Mutating a minibinder against the repair protein DnrN

The target was the iron-sulfur cluster repair protein DnrN from Porphyromonas macacae, or possibly one domain of it. The binding site was largely helical, mixing hydrophobic and charged side chains.

Target sequence: MDYVLKIYHRNWKAGALKIKDLAHKVAEVHGETHPELLEVRDLFDAALTALEEHLIKKNRYFSPISMNWCRPWRTKHPYRSSTAAVISFPIAVMEDDHEAEGERFKYMRKITNGFTAPQDGCASYRLLMEELDRFEQHLHRHIHLENNLIFPQAIELQNSHMAS

Starting binder, 75 residues: MSEAERLLEQARQAQADGDPDAADRTMQRVHELIVEVSNSDDDDYIEASMRVFLRIAREQNSPALLLSILQNPPV

The two are predicted to dock like this:
């Protein structure tokens, strides 16, 4: 079991829960005059649920037990593609999750005019906008790294090993 | 990046020596290095480091290293 990933997941979630709490407070105080904040609150709640499920799926799909496709290369027992796990399926699931979360944050950015607090917004309102912008920037960089570098090269490695 | 190569070679040697506990401990150190790189604020450093990890995984035919890369946390 990878204790380092579990500790990192807990620390990541603690930071995200602070943003969630902030979004709820800002929506409570300012939501009647800025109704888009009610949507931001609900969208971020949904994003946290979806990202936690995404992480659970990623750990399940890429655990040593689930990664049977690695065992043929170590044991010299090739698996046929019809009977062995093919990494492209769980990768496609990860990419679908990435697109869904990318679109969710794109919509949040749109309804907040680019994560811009109004001039009369309090410090918590400004902090929430800054934290959401930072969260989306990190999400986009994670998505870019996995979709355009890690996942294509993992597929290539599996395919070249199976072809030999 | 030479640290990742040393750690992976230690894991291979420990497994060849019949010490799977030492191999597991070494691979946990590799996981820690990947997580540390993933937590950097420098996106160019993250991408460059992941390219090195992927190259090493391919050159050494290391499913364990590839698995560690695939499990990196979202941010």
């Amino acid at each position: 079991m990878d204790y380092v990933l579990k500790i990192y997941h807990r620390n990541w979630k603690a930071g995200a829960l602070k943003i969630k709490d902030l979004a709820h407070k800002v929506a409570e105080v300012h939501g009647e005059t800025h109704p888009e904040l009610l949507e931001v609150r609900d969208l971020f709640d949904a994003a946290l649920t979806a990202l936690e499920e995404h992480l659970i799926k990623k750990n399940r799909y890429f655990s040593p037990i689930s990664m049977n496709w690695c065992r043929p290369w170590r044991t010299k027992h090739p698996y046929r593609s019809s009977t062995a796990a093919v990494i492209s399926f769980p990768i496609a699931v990860m990419e679908d999750d990435h697109e869904a979360e990318g679109e969710r944050f794109k919509y949040m950015r749109k309804i907040t005019n680019g994560f811009t607090a109004p001039q009369d917004g309090c410090a918590s309102y400004r902090l929430l906008m800054e934290e959401l912008d930072r969260f989306e920037q990190h999400l986009h960089r994670h998505i870019h790294l996995e979709n355009n570098l890690i996942f294509p090269q993992a597929i290539e490695l599996q395919n070249s090993h199976m072809a030999s | 990046m030479s640290e990742a190569e040393r750690l992976l070679e230690q894991a291979r040697q420990a497994q060849a020596d019949g010490d799977p506990d030492a191999a597991d401990r070494t691979m946990q150190r590799v996981h820690e290095l990947i997580v540390e790189v993933s937590n950097s604020d420098d996106d160019d450093y993250i991408e460059a480091s992941m390219r090195v990890f992927l190259r090493i995984a391919r050159e050494q035919n290391s499913p364990a290293l590839l698995l560690s890369i695939l499990q990196n946390p979202p941010v």

At the start, the binder's helix 2 lay against the target's Val4 and Tyr8, helix 3 ran along the target from Arg141 to Leu157, and helix 4 covered a patch around the target's Phe62 and Phe151, followed by a short C-terminal tail. All structures and outcomes came from computational prediction, and none was measured. Each design carried a mutation in the binder and was compared with the reference, the best design up to that point.

1. L54F changed a helix 3 leucine that packed against the target's Leu149 and Gln153. The design came out behind in the prediction. The binder could no longer be placed reliably, so there were no new contacts to read, though the ring may have been too bulky for the space.

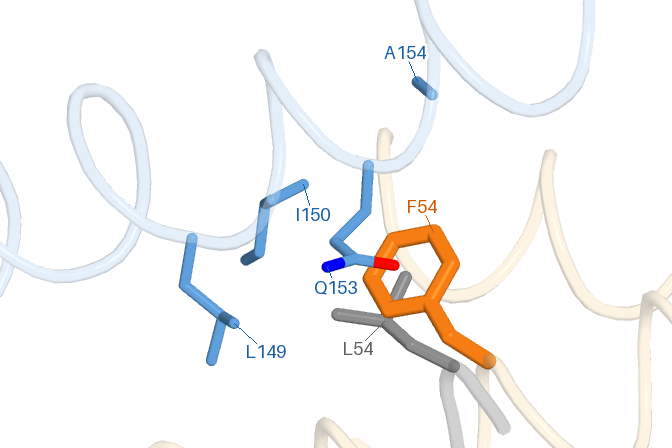
L54F with the target's Leu149, Ile150, Gln153 and Ala154; in close-ups the old side chain is gray, the new one orange and the target's residues blue. Only one of the repeated predictions is pictured each time, with dashes for its possible hydrogen bonds; the description keeps to bonds found in a majority of the models.

2. E32Y replaced a helix 2 glutamate resting on the target's Val4. The prediction was essentially unchanged, and the starting design remained the reference. Tyrosine rested on the same valine, suggesting that this contact cared little whether the side chain was acidic or aromatic.

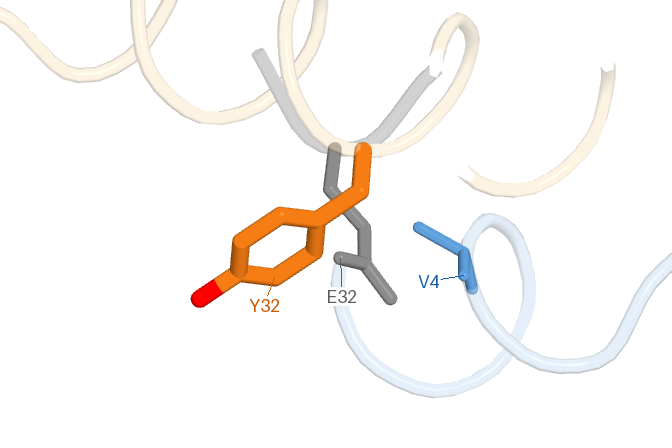
E32Y with the target's Val4.

3. L70M altered the helix 4 leucine that sat against the target's Phe62 and Phe151. It finished level with the reference and was not kept. Methionine held both contacts and also reached the target's Ile87, Ile91 and Ala154. The patch apparently accepted either hydrophobic residue, and the extra reach may have been offset by the cost of ordering a more flexible chain.

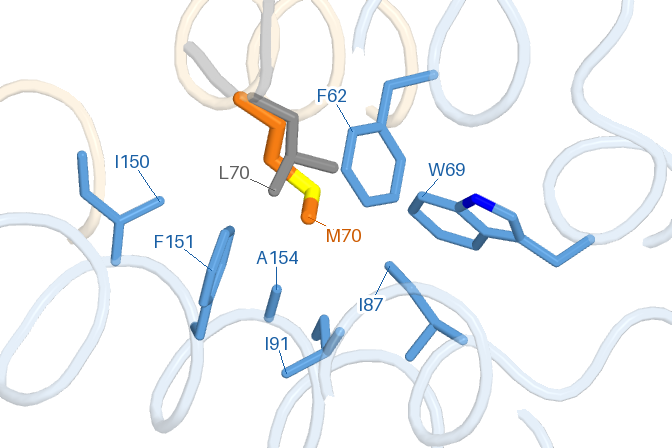
L70M with target residues including Phe62, Ile87, Ile91, Phe151 and Ala154.

4. R58M removed the charge from a helix 3 position where arginine lay on the target's Leu157. This one fell behind in the prediction. Methionine packed on the target's Glu156 and Leu157, while the binder's Gln71 and Asn72 lost hydrogen bonds farther away. A positive side chain may have been a better neighbor for the acidic Glu156.

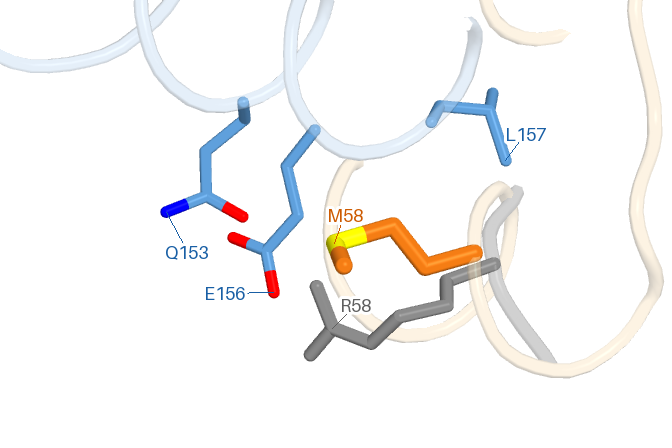
R58M with the target's Gln153, Glu156 and Leu157.

5. E47Q turned an acid into an amide in helix 3, where the glutamate only grazed the target's His144, Leu145 and Leu149. The design came out ahead in the prediction and became the reference. Glutamine packed on Leu149, although the binder's Gln71 lost its hydrogen bond to the backbone of the target's Phe62. A neutral side chain was probably easier to settle against leucine than a carboxylate, which is costly to strip of water.

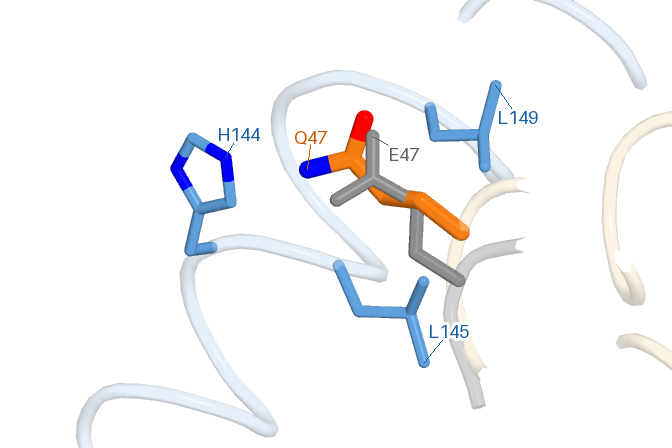
E47Q with the target's His144, Leu145 and Leu149.

6. P73S replaced a tail proline that, in the current reference, had only marginal contact with the target's Tyr8, Lys58 and His142. The prediction put it ahead, and it was carried forward with E47Q. The pose shifted: serine hydrogen-bonded through its side chain to the target's Lys58 and Glu146, and through its backbone to Arg10 and Lys58. The binder's Asp43 also gained a hydrogen bond to the target's His142, while Met50 and Ile69 gave up some packing. The hydroxyl probably suited the oppositely charged pair, though removing proline also freed the backbone.

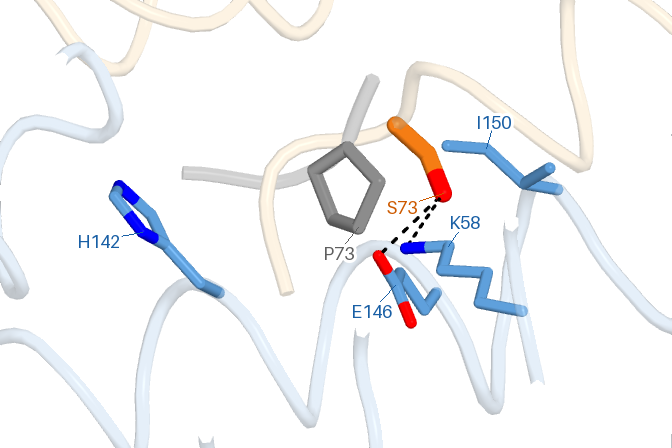
P73S with the target's Lys58, His142, Glu146 and Ile150.

7. Q71K changed a helix 4 glutamine that packed on the target's Asn59 and Phe62, with hydrogen bonds to the Asn59 backbone and, from its own backbone, to the target's Arg10. The result was a tie, leaving the reference in place. Lysine kept the packing and the Arg10 bond but not the bond to Asn59, which therefore seemed dispensable.

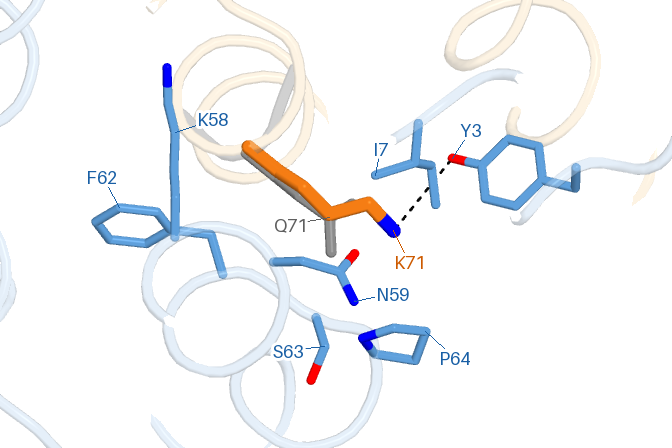
Q71K with target residues including Lys58, Asn59 and Phe62.

8. I69F put an aromatic ring in helix 4, where isoleucine just brushed the target's Ile150. It came out far behind in the prediction, with no dependable bound arrangement. Light contact need not mean spare room: the ring may have crowded the interface or the binder's own helices, but no contacts were available to decide.

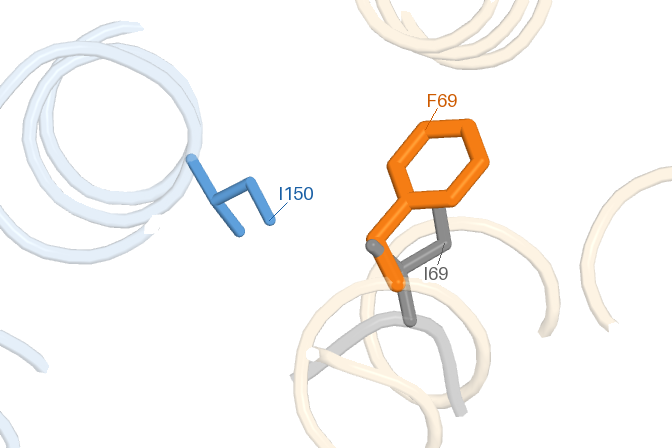
I69F with the target's Ile150.

9. Q71R returned to the glutamine lying on the target's Asn59 and Phe62. Predicted binding hardly moved, and glutamine stayed. Arginine preserved the packing and the backbone bond to the target's Arg10, and hydrogen-bonded to the backbone of Phe62 instead of Asn59. Taken with lysine, this suggested that a long polar side chain sufficed here.

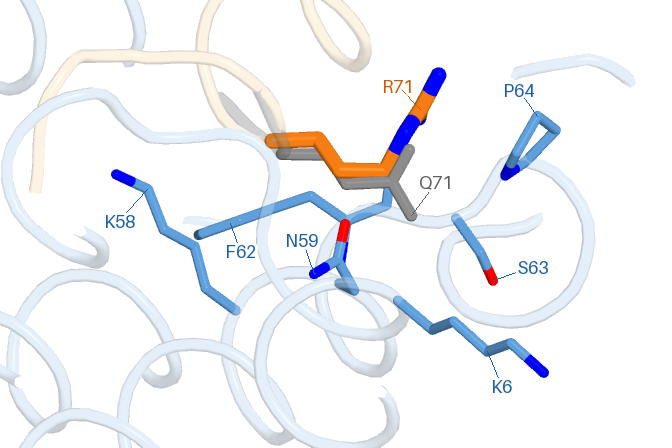
Q71R with target residues including Lys58, Asn59, Phe62 and Ser63.

10. A64S added a hydroxyl to a helix 4 residue with no consistent contact with the target. The design moved ahead in the prediction and became the reference, now carrying E47Q, P73S and A64S. Serine made no lasting contact either, so the interface did not explain the gain. An effect on the start of the binder's helix was possible but unproven.

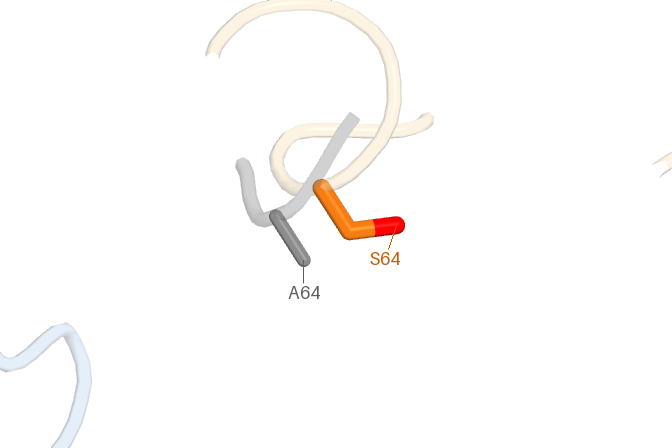
A64S, with no target residue close enough to draw.

11. V75L enlarged the terminal valine, which packed on the target's Leu139 and His142 and hydrogen-bonded through its backbone to Lys58 and Glu146. It came out neither ahead nor behind and was set aside. Leucine kept those bonds, added one to the target's His54, and packed on His98, Leu139 and Ile143. Either aliphatic residue seemed adequate while the backbone stayed anchored.

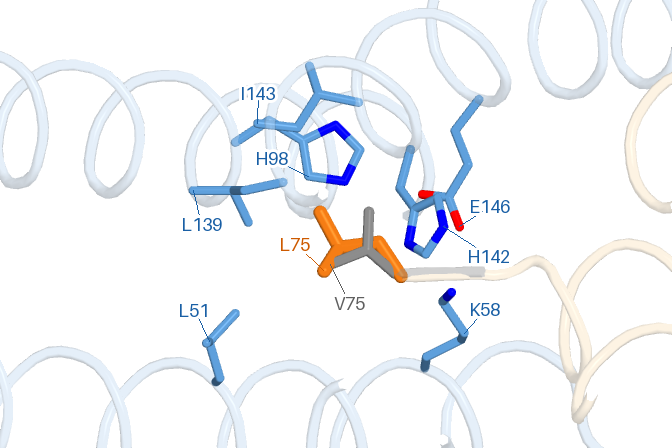
V75L with target residues including Lys58, His98, Leu139, Ile143 and Glu146.

12. R58K shortened the helix 3 arginine, which by now formed a salt bridge with the target's Glu156 as well as packing on Leu157. The prediction did not separate it from the reference, so arginine was retained. Lysine kept the packing without the salt bridge. Since methionine had fallen behind, albeit on an earlier reference, positive charge may have mattered more than that particular pairing.

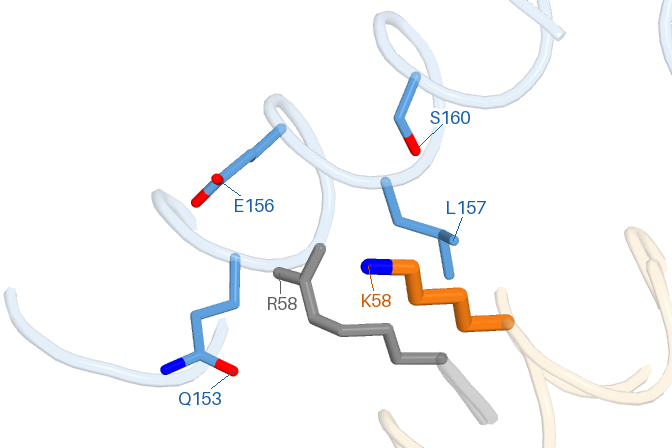
R58K with the target's Gln153, Glu156, Leu157 and Ser160.

13. P74E introduced an acid into the tail, where proline packed on the target's His142, Leu145 and Glu146. In the prediction it dropped far behind. Glutamate formed a salt bridge with the target's Lys58 and a hydrogen bond to His54, but sat close to the like charge of Glu146. The binder's Val75 lost its backbone bonds to Lys58 and Glu146, and Asp43 lost its bond to His142. Repulsion and the loss of proline's rigidity probably unsettled the tail.

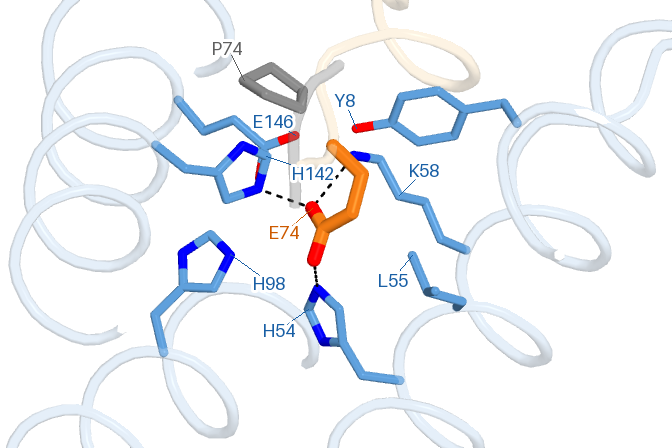
P74E with target residues including His54, Lys58, His142 and Glu146.

14. V30I lengthened a helix 2 valine that lay off the interface. The outcome matched the reference, and valine stayed. Isoleucine did not engage the target either, as might be expected of a conservative change there.

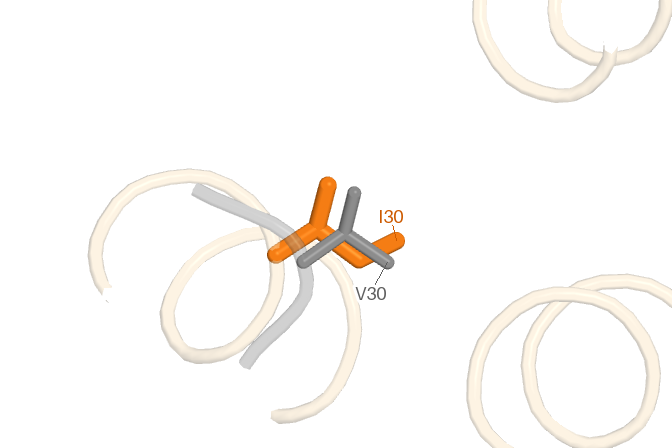
V30I, with no target residue near enough to show.

15. S40L replaced a serine in the loop between helices 2 and 3 that lightly touched the target's Asn11. The design landed far behind in the prediction. Leucine found no stable partner and the pose shifted, costing the packing of the binder's Met50, Arg58 and Pro74 on the target's Ile150, Leu157 and Leu145, respectively. New contacts near the loop did not compensate. The loop may have needed a small polar residue to hold its shape.

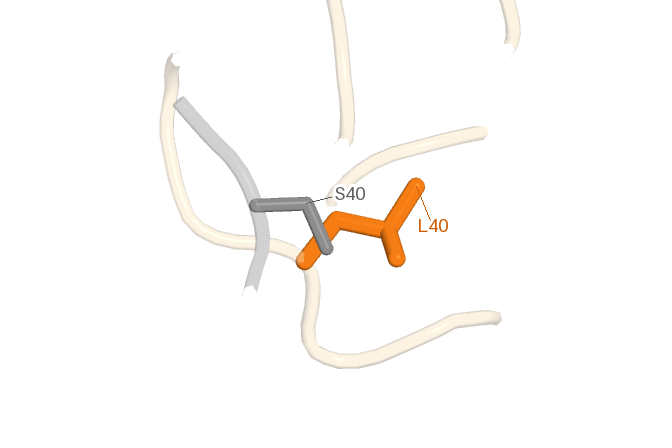
S40L, with the old binder laid onto the new pose and no target residue close enough to draw.

16. N39K changed the asparagine at the end of helix 2, which skimmed the target from Tyr8 to Asn11. No real difference emerged, and the reference stood. Lysine made a backbone hydrogen bond to the target's Asn11, a contact that needed no particular side chain.

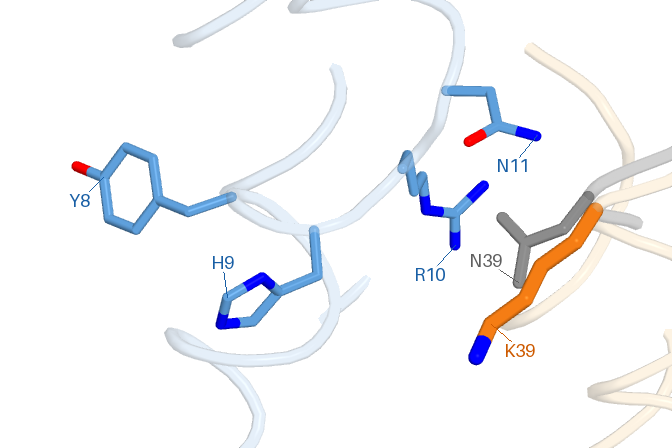
N39K with the target's Tyr8, His9, Arg10 and Asn11.

17. A57K put a long, charged side chain in helix 3, where alanine scarcely reached the target's Leu157. It came out behind in the prediction. Lysine packed on Leu157, but the binder's Leu66 lost its own contact with that residue. The lysine may have displaced a better hydrophobic partner.

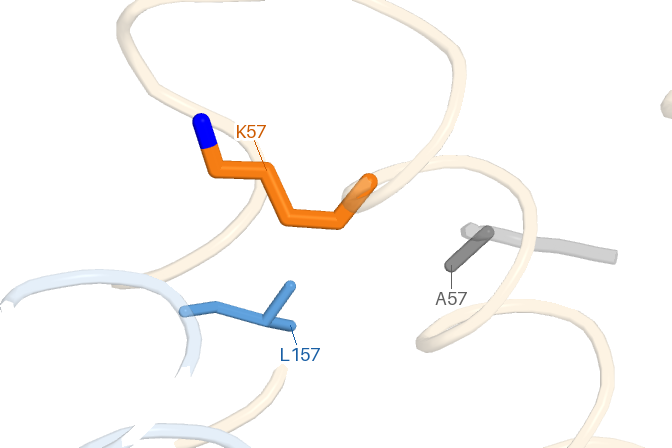
A57K with the target's Leu157.

18. S73A removed the hydroxyl with which the tail serine hydrogen-bonded to the target's Lys58 and Glu146. The prediction placed it far behind. Alanine kept the backbone bond to Lys58 and the packing on Glu146, but the side-chain bonds disappeared, and the binder's Val75 lost its hold on the target's Lys58 and Leu139. This pointed to the hydroxyl, rather than simply the removal of proline, as the source of the earlier gain.

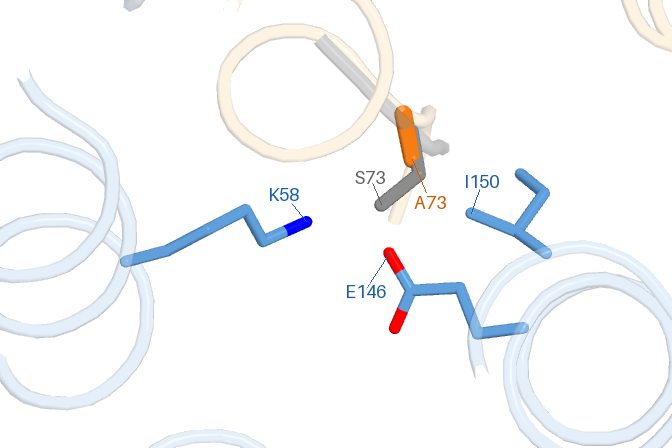
S73A with the target's Lys58, Glu146 and Ile150.

The best design overall was design 10, combining E47Q, P73S and A64S. It came out far ahead of the start in the prediction, with a confidently modelled interface.

Final binder: MSEAERLLEQARQAQADGDPDAADRTMQRVHELIVEVSNSDDDDYIQASMRVFLRIAREQNSPSLLLSILQNSPV

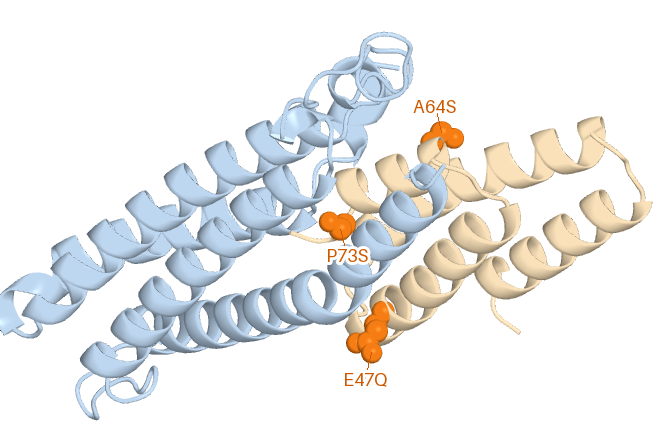
The final complex, with the target pale blue, the binder pale orange and the side chains that differ from the start as orange spheres.

The predictions favored a binder that paired hydrophobic helix packing with a precisely bonded tail. In the tail, that meant serine at 73 bridging the target's Lys58 and Glu146, proline at 74 on His142 and Leu145, and valine or leucine at 75 with its backbone anchored. In helix 3, they favored neutral glutamine at 47 beside the target's leucines, leucine at 54 against Leu149 and Ile150, and a positive residue at 58 near Glu156. Helix 4 suited leucine or methionine at 70 against the target's Phe62 and Phe151, and a long polar residue at 71. Serine at 64 helped for no visible reason. The binder's Asp43, Met50, Leu66 and Leu67 also formed part of the modelled interface but were never varied.

The predictions disfavored phenylalanine at binder positions 54 and 69, leucine at 40, lysine at 57, methionine at 58, alanine at 73 and an acid at 74 beside the target's Glu146. Added contacts alone were a poor guide, especially when they came at the expense of existing ones.